Student: The target is a thermonuclease family protein from a Gammaproteobacteria bacterium.

Target sequence: MCTVAGHLPGRVVRVLDGDRIVIDQRGVQTQVALAGIDAPELNQPWGQTAAAELYRTLGGAFVVVETATGNRNGVYGRIVFESRDIALDLLRLGLAWSTEPRDPGDARPHPYNVAEESARAARRGLWSDPTPIPPWEWRRHGPDAAD

Starting nanobody: QVQLVESGGGLVQAGGSLRLSCAASGRTLGLVTRGWFRQAPGKEREIVGAINWFNGNTYYADSVRGRVTISRDYAQNTVYLQMNSLKPEDTAVYYCAAKNTFEFELGTEPEDYDYWGQGTQVTVSS

Predicted structure:
């Protein structure tokens, strides 16, 4: 796994869904996916709510995306905004799933997994539904699925 | 489904004031830009103004700047167009519109907007 951290600055110009945005740097637009989470699709229950929360939180701000790869056509990255990890906030609100590995024997679970479990325990957001459909399942069988 | 319903149109004397309302219903969370357009007889639909639902930023067309104010009421899911110092040239059908795209730029062209109300007539007599 490559551990080279990149930094991609830009102004948020569009939120595509609860875990993807577009940033603009001097006219060059880059799609950024929030690493470590998967939010409901826009046409999925809670999808509009997750996108709206991301939109409200970022507010068209200038951000610096911390990337694991240097590809400018589309990147996975982490955004810390006003001292808050944005993906972590979404997990705590019950607006995304963590995609970090889970190991029941791990003495130090990833903070994203902890945040998701906290949202589940409090029945926040999508966890108020007893059987929420995760986005990877929605993409396979939902309205957007290829035949 | 999204529905936009305008109200408050009518006949008003030149120099008068009128407040239009646009109530939104249905799946409205993604309606981040809401706007007012108007169309006078024989003319193309033109923007009057727009507001970002979340941050409150506004745009007003030059022809109405200083005479109109757009405001929002979160609880009623409603935007208002307050028009003052009305002129006969303001006579038109006024339309409420909304963008269902999480963008931060306000749209000023009719093709930027996804949903439209049925319109309400405003007539300003001299």
């Amino acid at each position: 796994m490559c551990t080279v951290a990149g930094h991609l600055p830009g102004r948020v110009v569009r939120v595509l869904d609860g875990d993807r945005i577009v940033i603009d740097q001097r006219g060059v637009q880059t799609q950024v996916a929030l690493a470590g989470i998967d939010a409901p699709e826009l046409n999925q229950p809670w999808g509009q709510t997750a996108a709206a929360e991301l939109y409200r939180t970022l507010g068209g701000a200038f951000v610096v995306v911390e990337t694991a790869t240097g590809n400018r056509n589309g990147v996975y990255g982490r955004i810390v905004f006003e001292s808050r990890d944005i993906a972590l906030d979404l997990l705590r609100l019950g607006l995304a799933w963590s995609t970090e590995p889970r190991d029941p024997g791990d003495a130090r679970p990833h903070p994203y997994n902890v945040a998701e479990e906290s949202a589940r325990a409090a029945r926040r957001g999508l966890w108020s539904d007893p059987t929420p459909i995760p986005p990877w399942e929605w993409r396979r069988h939902g309205p957007d699925a290829a035949d | 489904q999204v529905q936009l319903v305008e109200s408050g149109g009518g006949l008003v004397q030149a120099g008068g004031s009128l407040r239009l309302s646009c109530a939104a219903s249905g799946r409205t969370l993604g309606l981040v830009t809401r706007g007012w357009f108007r169309q006078a007889p024989g003319k193309e639909r033109e923007i009057v103004g727009a507001i970002n639902w979340f941050n409150g930023n506004t745009y007003y067309a030059d022809s109405v700047r200083g005479r109109v104010t757009i405001s929002r009421d979160y609880a009623q899911n409603t935007v208002y167009l307050q028009m003052n110092s009305l002129k006969p040239e303001d006579t038109a059908v006024y339309y409420c519109a909304a963008k269902n795209t999480f963008e931060f730029e306000l749209g000023t062209e009719p093709e930027d907007y996804d949903y439209w109300g049925q319109g309400t007539q405003v007539t300003v007599s001299s």

Tutor: The structures and binding effects here are all model predictions, with no assay behind them.

Student: Numbering each chain sequentially, the first trial is N100Y+T101F in the binder's CDR3. N100 has no steady contact, and T101 rests against target R14. Is binding tightened or loosened?

Tutor: Greatly loosened, by the look of the prediction. The model cannot place this variant reliably. Two new aromatic rings may crowd the loop, but neither can be blamed separately.

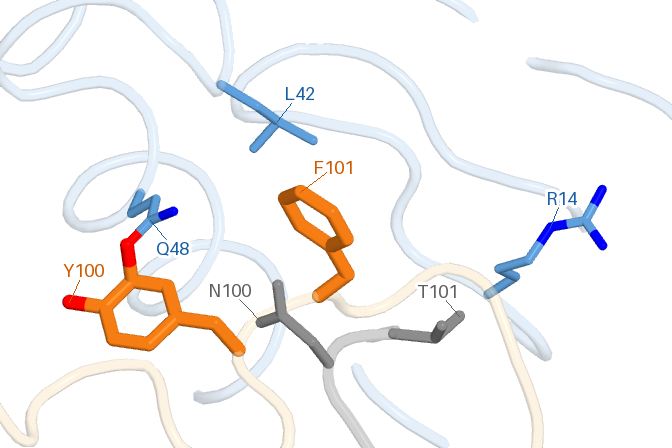
N100Y+T101F near target R14, L42 and Q48, with old side chains gray, new ones orange and target residues blue. Only one of the repeated predictions is pictured each time, with dashes for its possible hydrogen bonds; the discussion ignores those that don't recur across predictions.

Student: Binder F104, also in CDR3, lies against target V12, V13, Y55, G59 and G60, with a backbone-to-backbone hydrogen bond to V13. What's the verdict on T101D+F104Y?

Tutor: Unfavourable, with much weaker predicted binding and no dependable docking. Aspartate might seem a natural partner for target R14, but opposite charges help only if the geometry suits. Either substitution could be responsible.

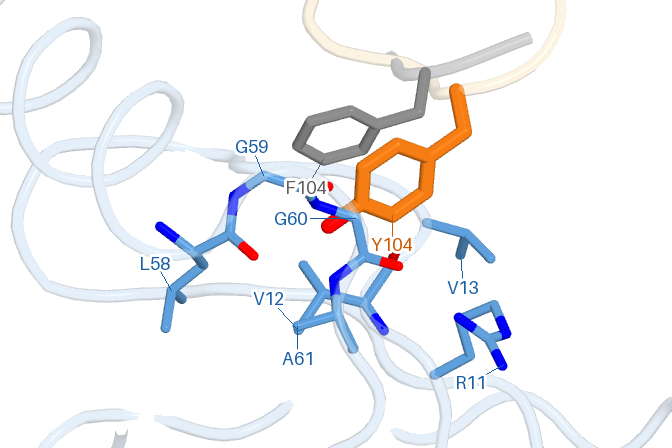
F104Y laid onto the earlier pose, near target V12, V13, G59 and G60.

Student: Does N100L+F104L, replacing that uninvolved asparagine and the same phenylalanine, weaken the interaction?

Tutor: No, the predicted interaction is essentially unaffected, and the starting design remains the running best. Binder L100 just grazes target Q48. L104 keeps the backbone bond to target V13 and sits against V13 and G60. A smaller hydrophobic side chain apparently suffices, at least in this pairing.

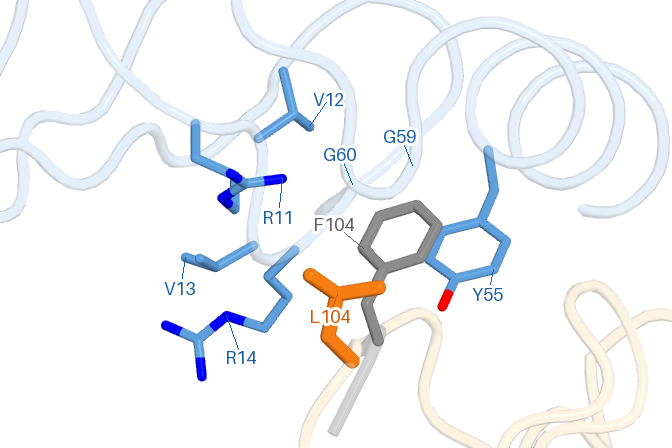
F104L beside target V12, V13, Y55 and G60.

Student: Binder E103, in CDR3, leans on target R14 and forms a salt bridge with it, while its backbone hydrogen-bonds to target Y55. True or false: E103W would outperform the running best.

Tutor: False, it is predicted to underperform badly, with no clear binding position. Tryptophan can stack on arginine, but here it probably cannot replace a slim, flexible, negatively charged partner.

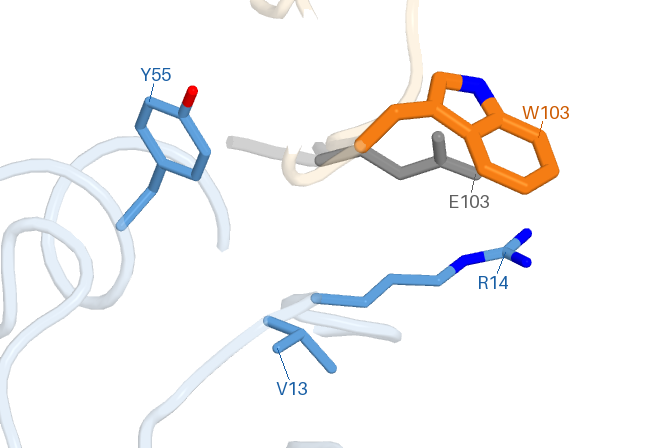
E103W laid onto the earlier pose, near target V13, R14 and Y55.

Student: E103Y+F104L changes that R14 partner and the ring beside target V13. Does binding go down?

Tutor: Yes, predicted binding falls steeply, and the complex becomes uncertain. Since F104L was tolerated earlier, suspicion falls on E103Y, another neutral ring replacing the acid.

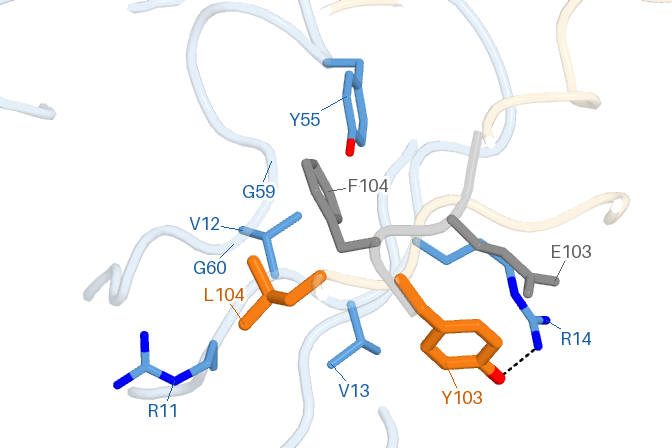
E103Y+F104L near target V13, R14, Y55 and G60.

Student: Binder F54, in CDR2, rests on A52 and Y55 of a target helix, while F104 covers the patch around target V13. With F54Y+F104Y, is binding tightened or loosened?

Tutor: Tightened, the model suggests, making this the running best. Binder Y54 lies against target Y55, and Y104 keeps its backbone bond to target V13 and touches V13 and G60. Neither hydroxyl gains a hydrogen bond, so the contacts don't explain the improvement. Still, tyrosine evidently fits at 104, which points to T101D as the earlier problem.

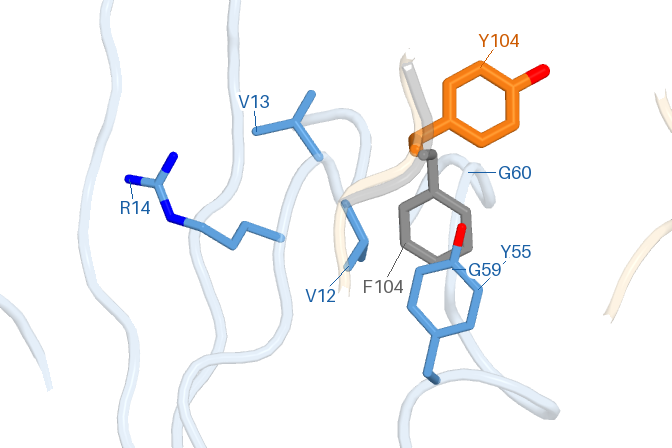
F104Y among target V12, V13, Y55, G59 and G60.

Student: In this new running best, binder E103 still forms its salt bridge with target R14. What's the verdict on E103W now?

Tutor: Unfavourable, with far weaker computed binding and no trustworthy arrangement. The new tyrosines apparently cannot make up for exchanging the glutamate for a bulky ring.

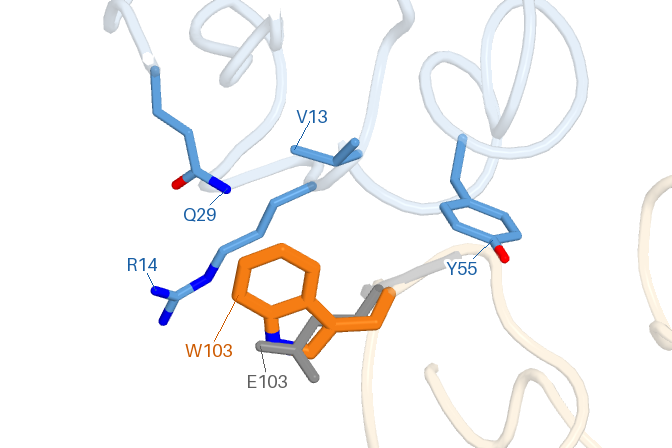
E103W near target V13, R14, Q29 and Y55.

Student: E103W+E105D replaces the same R14 partner and shortens binder E105, a CDR3 residue with no lasting target contact. Does it weaken the interaction?

Tutor: Yes, the predicted interaction weakens sharply, and the docking is again unreliable. E103W does that alone, so we learn only that aspartate at 105 offers no rescue.

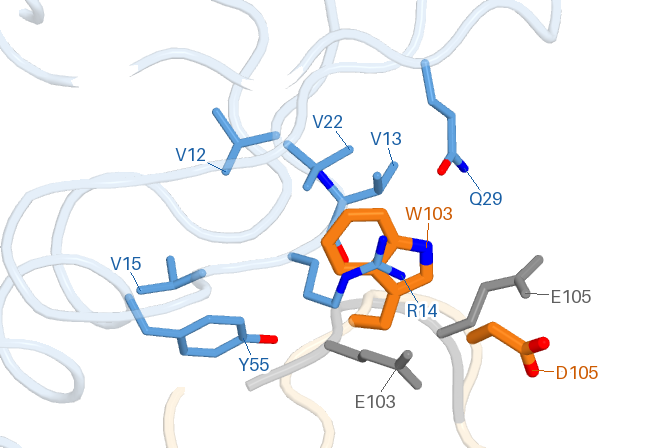
E103W+E105D laid onto the earlier pose, near target V13, R14, V15 and Y55.

Student: Binder G107, further along CDR3, makes no steady contact either. True or false: G107P would outperform the running best.

Tutor: False, it is expected to fall far short, with no convincing complex. Lost contacts can't explain that. Glycine allows backbone angles that proline forbids, so the substitution may distort the loop that presents residues 102 to 104.

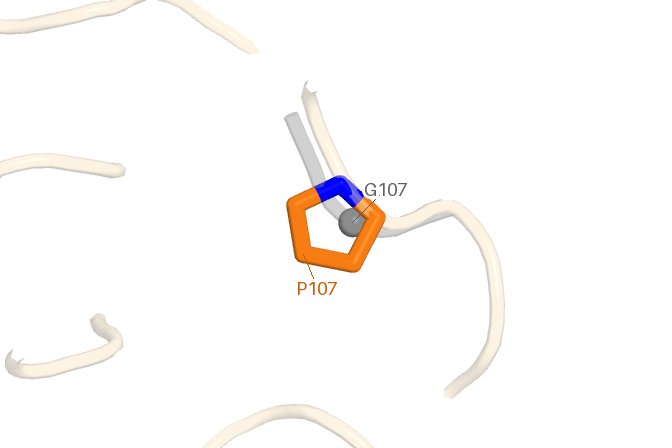
G107P laid onto the earlier pose, with no target residue close enough to draw.

Student: Binder R27, in CDR1, only brushes target Q48, and T101 now only brushes target R14. After R27L+T101G, does binding go down?

Tutor: No, predicted binding goes up instead, and both substitutions join the running best. Neither new residue has a steady contact, but binder Y104 now also reaches target R11. Glycine may let CDR3 settle better, which would fit the losses with larger residues at 101. R27L could equally contribute, as it removes a positive charge from a binder facing several arginines.

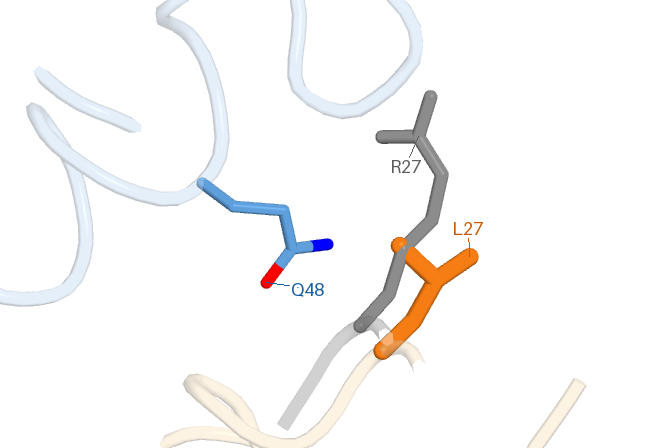
R27L near target Q48.

Student: Binder F102, in CDR3, nestles against target V15, A51, A52 and Y55, and its backbone hydrogen-bonds to that of V15. With F102Y, is binding tightened or loosened?

Tutor: Tightened, going by the prediction, so it is carried forward. Y102 retains all those contacts and adds hydrogen bonds to target Q48, at both its backbone and its side chain. The likely reason is that the ring still fills the hydrophobic site while the added hydroxyl finds polar partners at its edge.

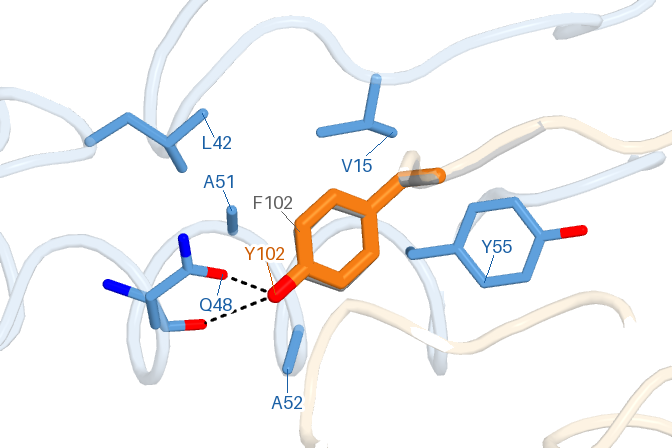
F102Y among target V15, L42, Q48, A51, A52 and Y55.

Student: Binder L29, in CDR1, sits on target Q48 and A52. Y104 touches target R11, V13 and G60 and has the backbone bond to V13. What's the verdict on L29Y+Y104L?

Tutor: Unfavourable, with weaker modelled binding. Y29 touches the same residues as the leucine, and binder L27 now meets target Q48. L104 keeps its hold on target V13 and G60 but loses R11. That shorter reach may matter, although leucine was tolerated there before and L29Y may share the blame.

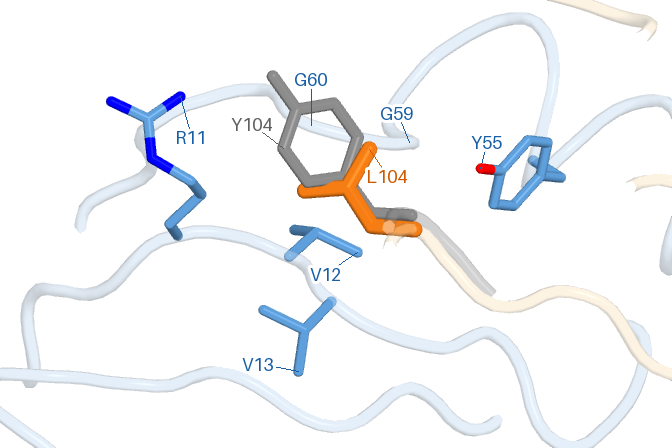
Y104L near target R11, V13 and G60.

Student: Binder E103 still rests on target R14 and bonds through its backbone to target Y55, though the running best shows no salt bridge. Does E103L weaken the interaction?

Tutor: Yes, it weakens it greatly in the prediction, leaving the binder without a definite position. Leucine is much smaller than tryptophan, so bulk alone is an unlikely explanation for the losses here. Every replacement removes the negative charge, which may matter beside R14 even without a persistent salt bridge.

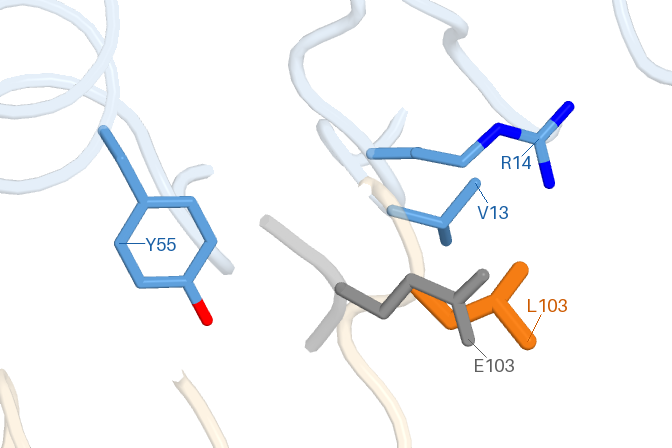
E103L laid onto the earlier pose, near target V13, R14 and Y55.

Student: L29F+Y104N changes the leucine on target Q48 and A52 and the tyrosine on target R11, V13 and G60. True or false: it would outperform the running best.

Tutor: False, it is predicted to do far worse, and no reliable complex emerges. Small, polar asparagine probably covers the V13 patch less well than a ring or leucine does. A ring at binder position 29 again accompanies a loss, though, so the causes stay entangled.

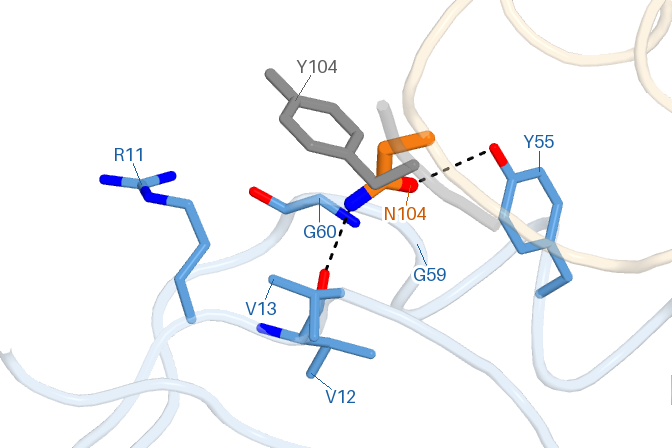
Y104N near target R11, V13 and G60.

Student: In CDR2, binder N52 hydrogen-bonds to target Y55, and Y54 now lies against target Y55 and R56. After N52M+Y54V, does binding go down?

Tutor: Yes, computed binding drops a long way, and the placement is doubtful. Methionine lacks asparagine's hydrogen-bonding amide, and valine lacks the ring's broad face. Either could loosen the grip on target Y55.

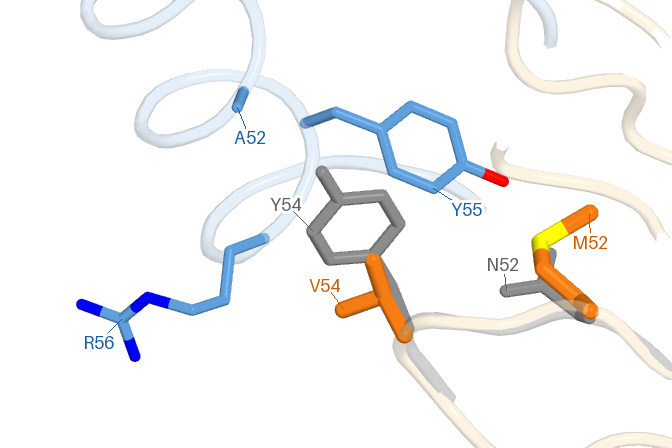
N52M+Y54V laid onto the earlier pose, near target A52, Y55 and R56.

Student: Binder Y102 fills the site lined by target V15, A51, A52 and Y55, hydrogen-bonding to V15 and Q48. With Y102H, is binding tightened or loosened?

Tutor: Much loosened, it appears, as the model no longer settles on a complex. Histidine is smaller and more polar, so it probably suits this hydrophobic site poorly and falls short of target Q48. Phenylalanine was accommodated without a hydroxyl, suggesting that the larger, greasier ring matters most.

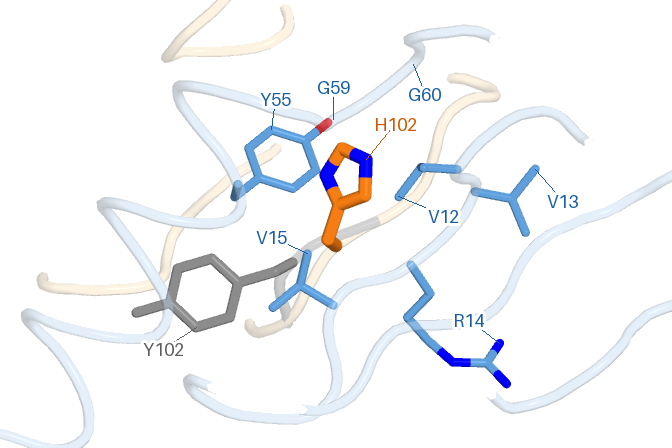
Y102H near target V13, R14, V15 and Y55.

Student: Binder G30, in CDR1, makes only glancing contact with target Q48, while Y54 leans on target Y55 and R56. What's the verdict on G30F+Y54G?

Tutor: Unfavourable, with far weaker predicted binding and no credible docking. Phenylalanine may crowd or reshape CDR1, while glycine strips away the side chain lying on the target helix. Both variants lacking a ring at 54 lose heavily, but each carries another substitution.

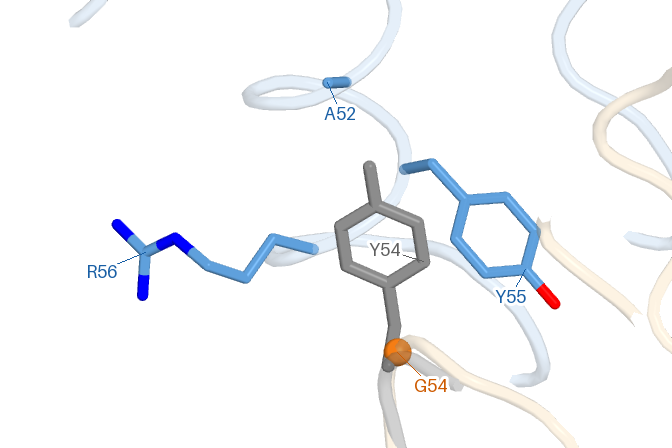
Y54G laid onto the earlier pose, near target A52, Y55 and R56.

Student: Which design is best overall?

Tutor: The one carrying R27L+F54Y+T101G+F102Y+F104Y. It is predicted to bind far better than the start, with a confidently modelled interface.

Final sequence: QVQLVESGGGLVQAGGSLRLSCAASGLTLGLVTRGWFRQAPGKEREIVGAINWYNGNTYYADSVRGRVTISRDYAQNTVYLQMNSLKPEDTAVYYCAAKNGYEYELGTEPEDYDYWGQGTQVTVSS

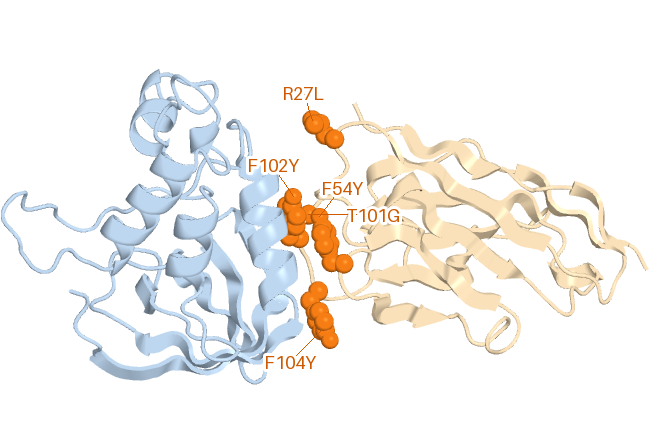
The whole final complex, target pale blue and binder pale orange, with side chains that differ from the start as orange spheres.

Student: So what does this target want from a binder?

Tutor: The predictions favour a CDR3 whose backbone pairs with the target strand at V13 and V15, with binder positions 102 to 104 carrying the interface. Position 102 wants a hydrophobic ring between that strand and the helix, preferably tyrosine to reach target Q48. Position 103 wants glutamate beside target R14. Position 104 takes a sizeable hydrophobic side chain over target V13 and G60, with tyrosine also reaching R11.

Around target Y55, the favoured design keeps binder V32, a hydrogen-bonding N52 and a ring at 54, while binder L29 rests on target Q48 and A52. Small residues appear to suit binder positions 101 and 107.

In the binder, the predictions argue most clearly against histidine at 102, neutral hydrophobic replacements at 103 and proline at 107. Rings at 29, 30, 100 or 101, aspartate at 101, methionine at 52, small residues at 54 and asparagine at 104 also look risky, though that evidence comes only from paired substitutions.